Side-chain swaps in a nanobody against an SNF2-family helicase

The target is a superfamily II DNA/RNA helicase of the SNF2 family from Pseudomonadales, possibly a single domain: MTVSAAESSSRNLLLRMKEGGFDFARIHAIDFYVVFPAQAPAQRAAQLFRGESLNTQVYLRANGSWYLQVSKVMHASHAEIDDFEHSLEALVLPFGGIADGWGVTQEPGTSCAESPGRF

The starting nanobody, numbered sequentially rather than by an antibody scheme: QVQLVESGGGSVQAGGSLRLSCAASGNISSFYAMGWFRQGPGKEREGVASIRISSGGTYYTDSVKGRFTISQDNAKNTIYLQMNSLKPEDTAMYFCAGPFRPGDPELPGRYAFYWGRGTQVTVSS

Predicted starting complex, target first:
């Protein structure tokens, strides 16, 4: 069976989380990242993510890229993450946003929980 | 560094087709996603279509759904935008872009949004 590249990447991260002892039975704040060419469109796109389980931050990374972080309280399941990423990508594209992965900043065993590059 | 080079732009009559290409000088697997953007005369730049490189998942704005198709060829480090049923409103400079994340641990802080220089598409009525 051929696994899609996105499913493979998320499955690999989820597998590393499992090996690190991540508690999949609990809900967590999952952070989704979107890169924008400028601050203003990122701020406008941020207004689309309103809800009791959602939080947003817009910030400038050291490399000069503007990011929108959308944090959603949810289970760290492949299906739920994929579903939200699909919705996220469709919503941010008109504002010039492109998805840049997801991660979890949870303790303990969370050192392998982020999809962005090394730190 | 990575460079993105667009090609395939040109002039066509309404109802025509064009295929844009965006070749990357590096491995496109180092992009989480890539997209096509456009900027028409006197307008702000807007996203048109995007593709998540790892999954192949595609996303389109409403104005181009059903007419445009984004695709990738990882062996050629290239993404494409097939544009069918072109309208005068599609006239714009088209750019490819995306966040580049090199897998090399010796390149910290290189997560940047890279832009091509653009290719002009002109659709006459």
């Amino acid at each position: 069976m051929t696994v899609s590249a996105a499913e493979s990447s998320s499955r690999n991260l989820l597998l590393r989380m499992k090996e690190g002892g991540f508690d999949f039975a609990r809900i967590h704040a999952i952070d989704f990242y979107v890169v924008f060419p400028a601050q203003a469109p990122a701020q406008r796109a941020a207004q689309l993510f309103r809800g009791e389980s959602l939080n947003t931050q817009v910030y400038l990374r050291a490399n000069g890229s503007w990011y929108l972080q959308v944090s959603k309280v949810m289970h760290a399941s492949h299906a739920e993450i994929d579903d939200f990423e699909h919705s996220l990508e469709a919503l941010v594209l008109p504002f010039g946003g492109i998805a840049d992965g997801w991660g979890v900043t949870q303790e303990p065993g969370t050192s392998c929980a982020e999809s962005p590059g090394r730190f | 560094q990575v460079q993105l080079v667009e090609s395939g732009g040109g002039s066509v009559q309404a109802g025509g087709s064009l295929r844009l290409s965006c070749a990357a000088s590096g491995n496109i697997s180092s992009f989480y996603a890539m997209g096509w953007f456009r900027q028409g005369p006197g307008k702000e730049r807007e996203g048109v279509a995007s593709i998540r490189i790892s999954s192949g998942g595609t996303y389109y704005t409403d104005s181009v759904k059903g007419r445009f198709t984004i695709s990738q060829d990882n062996a050629k480090n290239t993404i494409y935008l097939q544009m069918n049923s072109l309208k005068p409103e599609d006239t714009a400079m088209y750019f490819c872009a995306g966040p580049f994340r090199p897998g090399d641990p010796e390149l910290p802080g290189r997560y940047a949004f890279y832009w091509g220089r653009g290719t002009q598409v002109t659709v006459s009525s």

The site combines a target sheet bearing V35, I98 and D100, a helix bearing E85, E89 and L93, and nearby loops. Initially, binder Y32 and R52 engage the helix's acidic residues, while CDR3 meets the sheet and the loop around target N63.

All structures and binding effects here are computed predictions, not measurements. Each design is compared with the reference, the best design so far, and every swap is in the binder.

Design 1. What does Y111W + F113A in CDR3 do? Result: Predicted affinity falls, and the start remains the reference. Y111 and F113 make backbone hydrogen bonds to target N63 and S65, and F113 rests against target V35 and I98. The variant has no reliable pose, so the effects of enlarging one ring and removing the other cannot be separated.

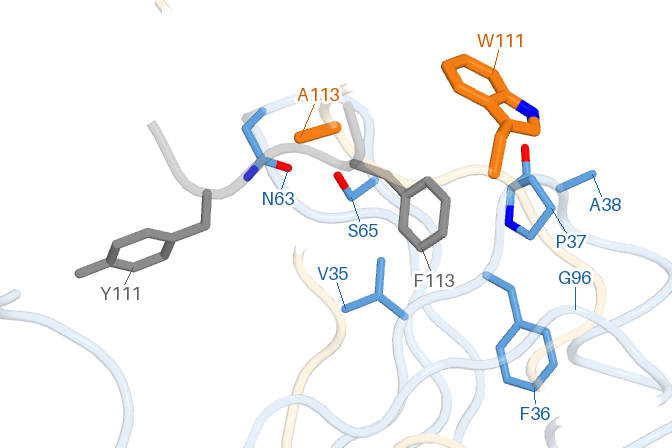
Y111W + F113A overlaid on the earlier pose near target V35, N63 and S65, with old side chains gray, new ones orange and target residues blue. Each close-up shows one of several predicted models, with close polar atoms joined by dashes; some don't hold up in repeat predictions, and the text doesn't count them.

Design 2. How does R101H + A112G in CDR3 fare? Result: Predicted affinity rises, making this the reference. H101 hydrogen-bonds to target D100 but gives up arginine's salt bridge. A112 grazes target N63 and S65, and G112 only N63. Glycine may let the loop settle more easily, but neither swap is tested alone.

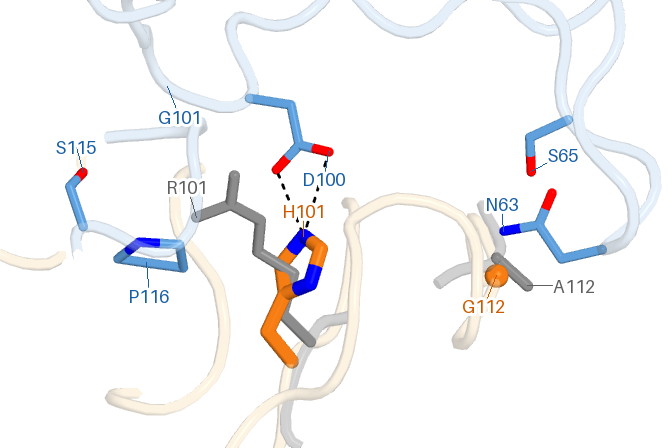
R101H + A112G near target N63, S65 and D100.

Design 3. What follows from G112Y? Result: Predicted affinity falls sharply, and the swap is dropped. G112 just brushes target N63, and with tyrosine no dependable pose emerges. The loop probably needs glycine's small size or backbone freedom here.

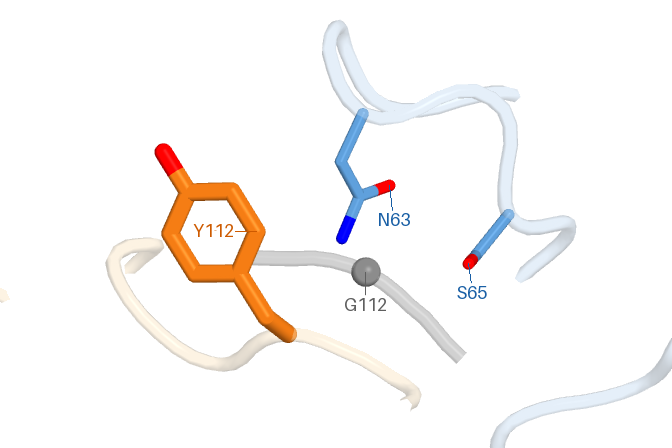
G112Y beside target N63 and S65.

Design 4. What happens with Y59I in CDR2? Result: Predicted affinity rises, and I59 joins the reference. Tyrosine's hydrogen bonds to target H86 and E89 disappear, but isoleucine still lies against H86, E89 and A90 and also reaches L93. The pose shifts, pairing the backbones of binder G47 and target L93, while binder S54 loses its packing on target A6. A compact hydrophobic side chain seems to fit this helix face better.

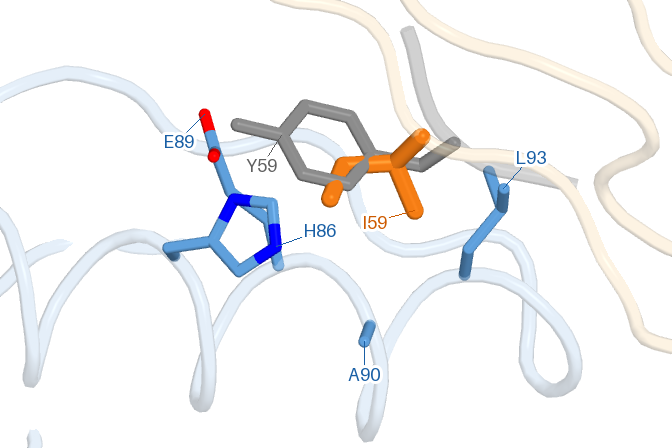
Y59I against target H86, E89, A90 and L93.

Design 5. Where does H101R + F113S lead? Result: The pair raises predicted affinity and is carried forward. R101 gives up histidine's contact with target A5 but restores the salt bridge and backbone hydrogen bond to D100. S113 loses target I98 while retaining V35 and the backbone bond to S65. In the shifted pose, binder P108 packs against target Y33 and G101, binder G109 bonds through its backbone to target Y59, and binder R52 loses target D82. The gain may come from a reseated CDR3, though neither swap can claim it alone.

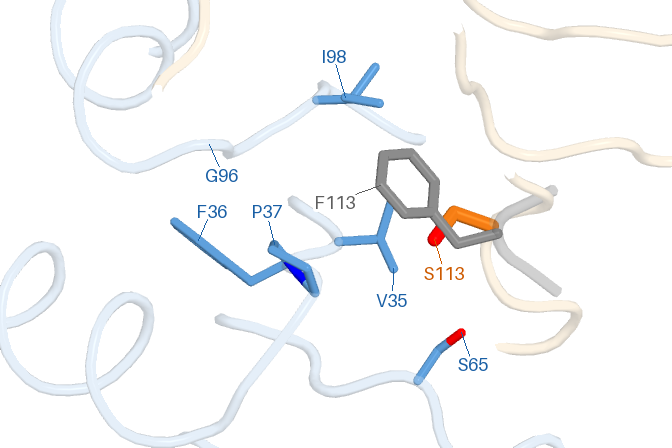
F113S near target V35, S65 and I98.

Design 6. What about R110S in CDR3? Result: Predicted affinity falls, so R110 stays. Arginine only skims target R61, Y67 and D100, and serine only N63. However, the neighboring binder G109 loses its backbone bond to target Y59, suggesting that R110 helps position the loop.

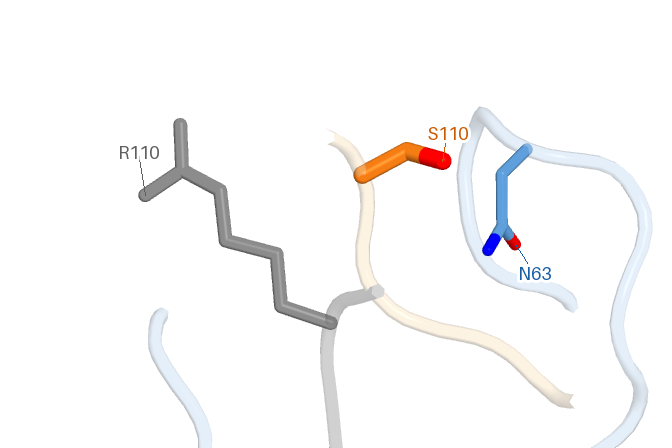
R110S near target N63, with the old binder overlaid on the new pose.

Design 7. What does A33D in CDR1 do? Result: There is a large fall in predicted affinity, and the reference stands. A33 lightly touches target I98 and A99, while the aspartate variant cannot be placed confidently. A charge is probably costly beside these nonpolar residues, especially with acidic target E89 nearby.

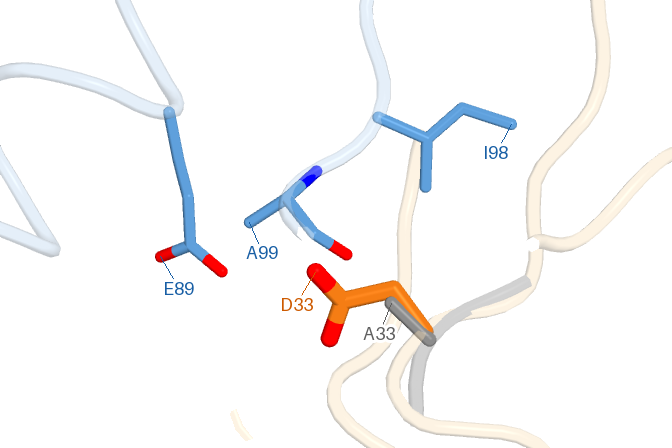
A33D overlaid on the earlier pose near target E89, I98 and A99.

Design 8. How does Y32A + S113K fare? Result: Predicted affinity falls steeply, and neither swap is kept. Y32 in CDR1 hydrogen-bonds to target E85 and covers target A99, D100 and G101, while S113 sits against target V35. No convincing pose remains. Losing the ring or putting a long, charged side chain beside valine could each be responsible.

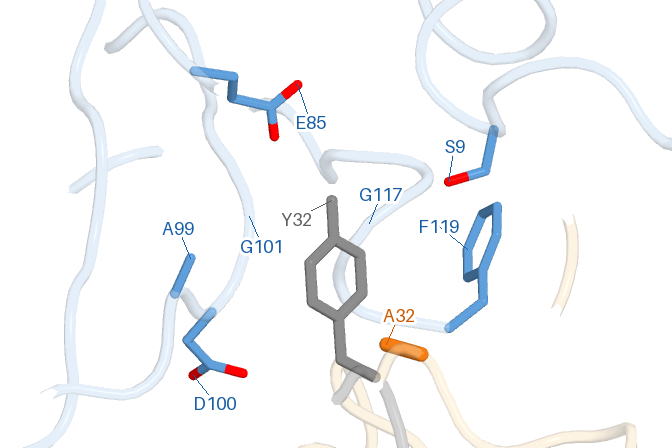
Y32A near target E85, A99, D100 and G101.

Design 9. What follows from R52K in CDR2? Result: Predicted affinity is essentially unchanged, and the reference keeps arginine. Both residues form salt bridges with target E85 and E89, so positive charge appears to matter more than the group carrying it.

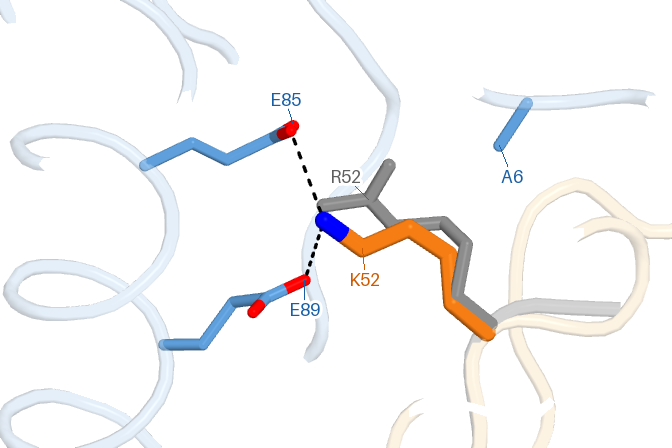
R52K facing target E85 and E89.

Design 10. What happens with P108T + Y111I in CDR3? Result: Predicted affinity falls, and the pair is set aside. T108 trades proline's packing on target Y33 and G101 for a backbone bond to N63. I111 exchanges tyrosine's backbone bond to target N63 for one to S65 and contacts V35 and I98. As the pose moves, binder G109 and G112 lose backbone bonds to target Y59, D100 and Y67. The new contacts apparently do not repay those losses.

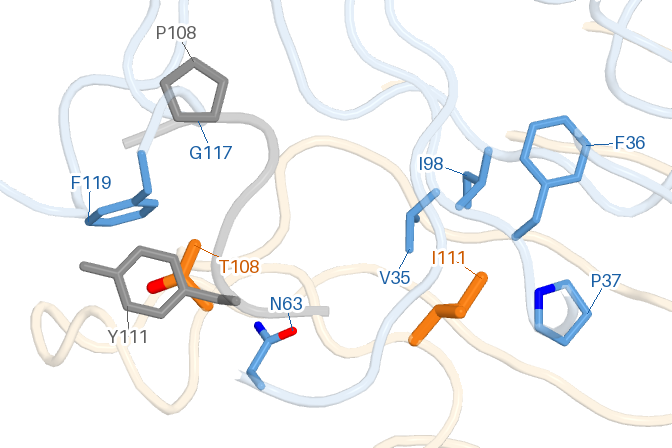
P108T + Y111I near target V35, N63 and I98, with the old binder overlaid on the new pose.

Design 11. What about P99F in CDR3? Result: A large fall in predicted affinity leaves P99 in place. Phenylalanine keeps proline's contacts with target V35 and I98 but loses D100. The pose shifts, and although binder Y111 now leans on target N63, binder Y32 loses target E85 and G101. The bulkier ring probably pushes CDR1 out of position.

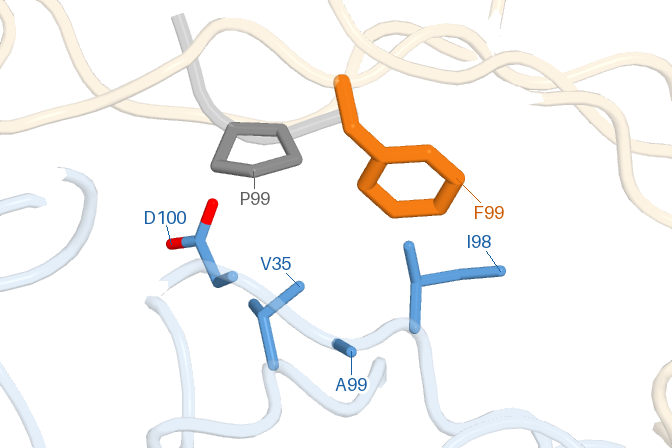
P99F over target V35, I98 and D100.

Design 12. Where does P108S + G112S lead? Result: Predicted affinity falls heavily, and the reference is retained. P108 rests on target Y33 and G101, and the G112 backbone bonds to target Y67. With two serines the pose is uncertain. Proline and glycine have unusual backbone preferences, so either swap might distort the loop.

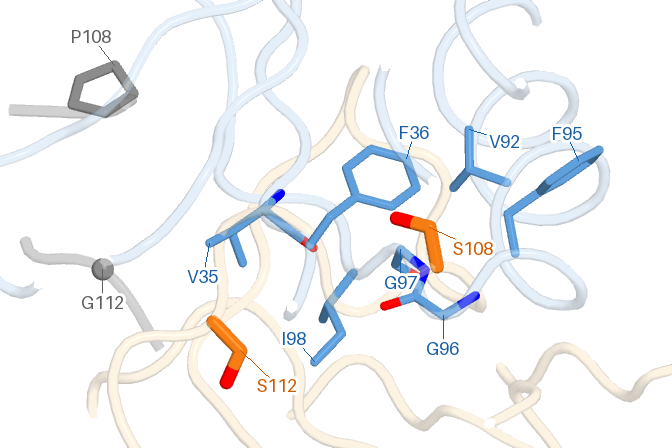
P108S + G112S overlaid on the earlier pose near target V35, G96 and I98.

Design 13. What does S54D + S113F do? Result: Predicted affinity falls, so both serines stay. In CDR2, S54 grazes target A5, S8 and S9, whereas D54 packs against S8. F113 regains target I98 but lacks the backbone bond to S65. The pose shifts, binder R52 merely packs on target E89 instead of forming a salt bridge, and binder P108 leaves target Y33 and G101. This fits a preference for serine at 113, but D54 may contribute.

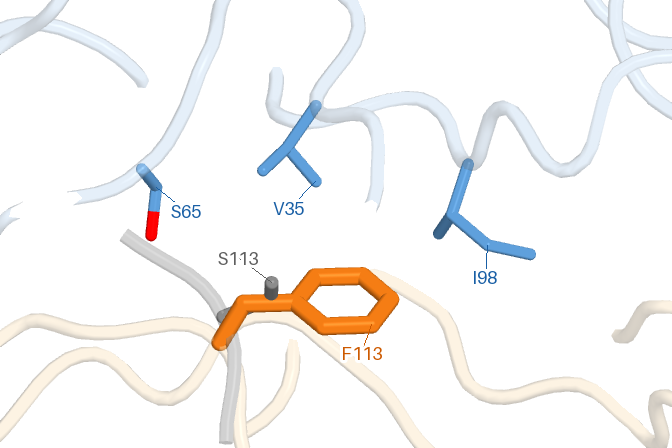
S113F near target V35, S65 and I98.

Design 14. How does S55V in CDR2 fare? Result: Predicted affinity falls sharply, and the swap is discarded. S55 lies against target A6, and the valine variant has no trustworthy pose. Branching may disturb the turn, but this single contact does not explain so large a loss.

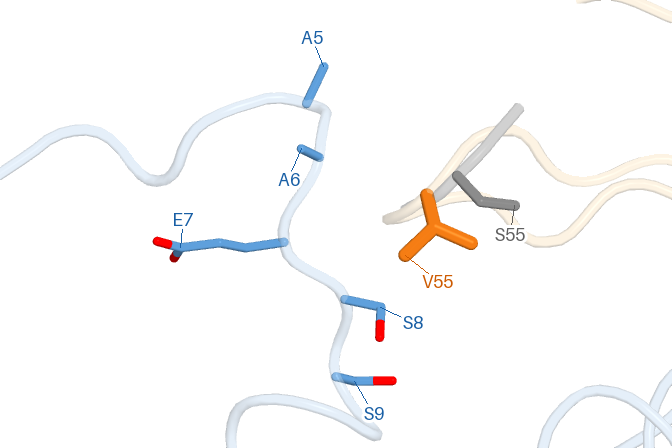
S55V beside target A5, A6 and S8.

Design 15. What follows from Y111S? Result: Predicted affinity falls, and Y111 is kept. Both residues make a backbone hydrogen bond to target N63, so the contacts leave the difference unexplained.

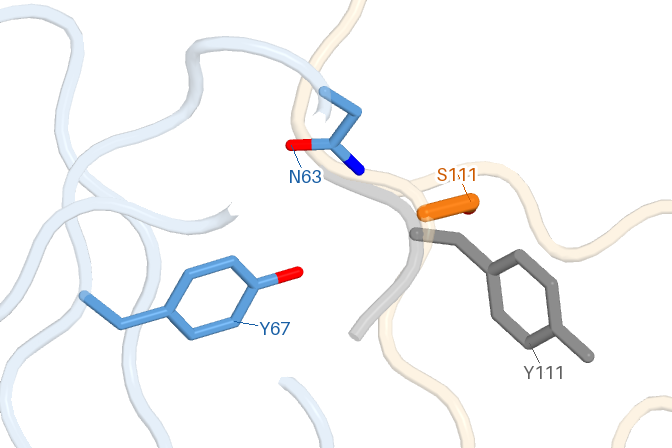
Y111S near target N63 and Y67.

The best overall is design 5, which differs from the start by Y59I + A112G + F113S. Its predicted affinity is far higher than the start's, and its modelled interface is confident: QVQLVESGGGSVQAGGSLRLSCAASGNISSFYAMGWFRQGPGKEREGVASIRISSGGTIYTDSVKGRFTISQDNAKNTIYLQMNSLKPEDTAMYFCAGPFRPGDPELPGRYGSYWGRGTQVTVSS

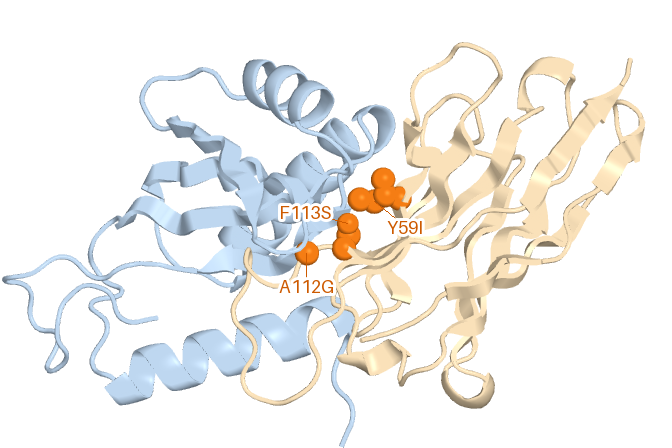
The final complex, with the target pale blue, the binder pale orange and side chains that differ from the start as orange spheres.

What does this target want from a binder? Against the target's helix, the predictions favor arginine or lysine at binder 52 for target E85 and E89, and compact, hydrophobic isoleucine at binder 59, reaching target L93. Across the sheet, they favor keeping binder Y32 and P99, with R101 paired to target D100. Binder framework residues F37, T61 and W115 add packing, and binder E44 pairs with target R44.

Further along CDR3, the favored combination is P108, R110, Y111, G112 and S113, which supports backbone hydrogen bonds to the target, though P108 and S113 are only tested alongside other swaps. The predictions argue against a negative charge at binder 33, large rings at 99 or 112, valine at 55, and serine at 110 or 111.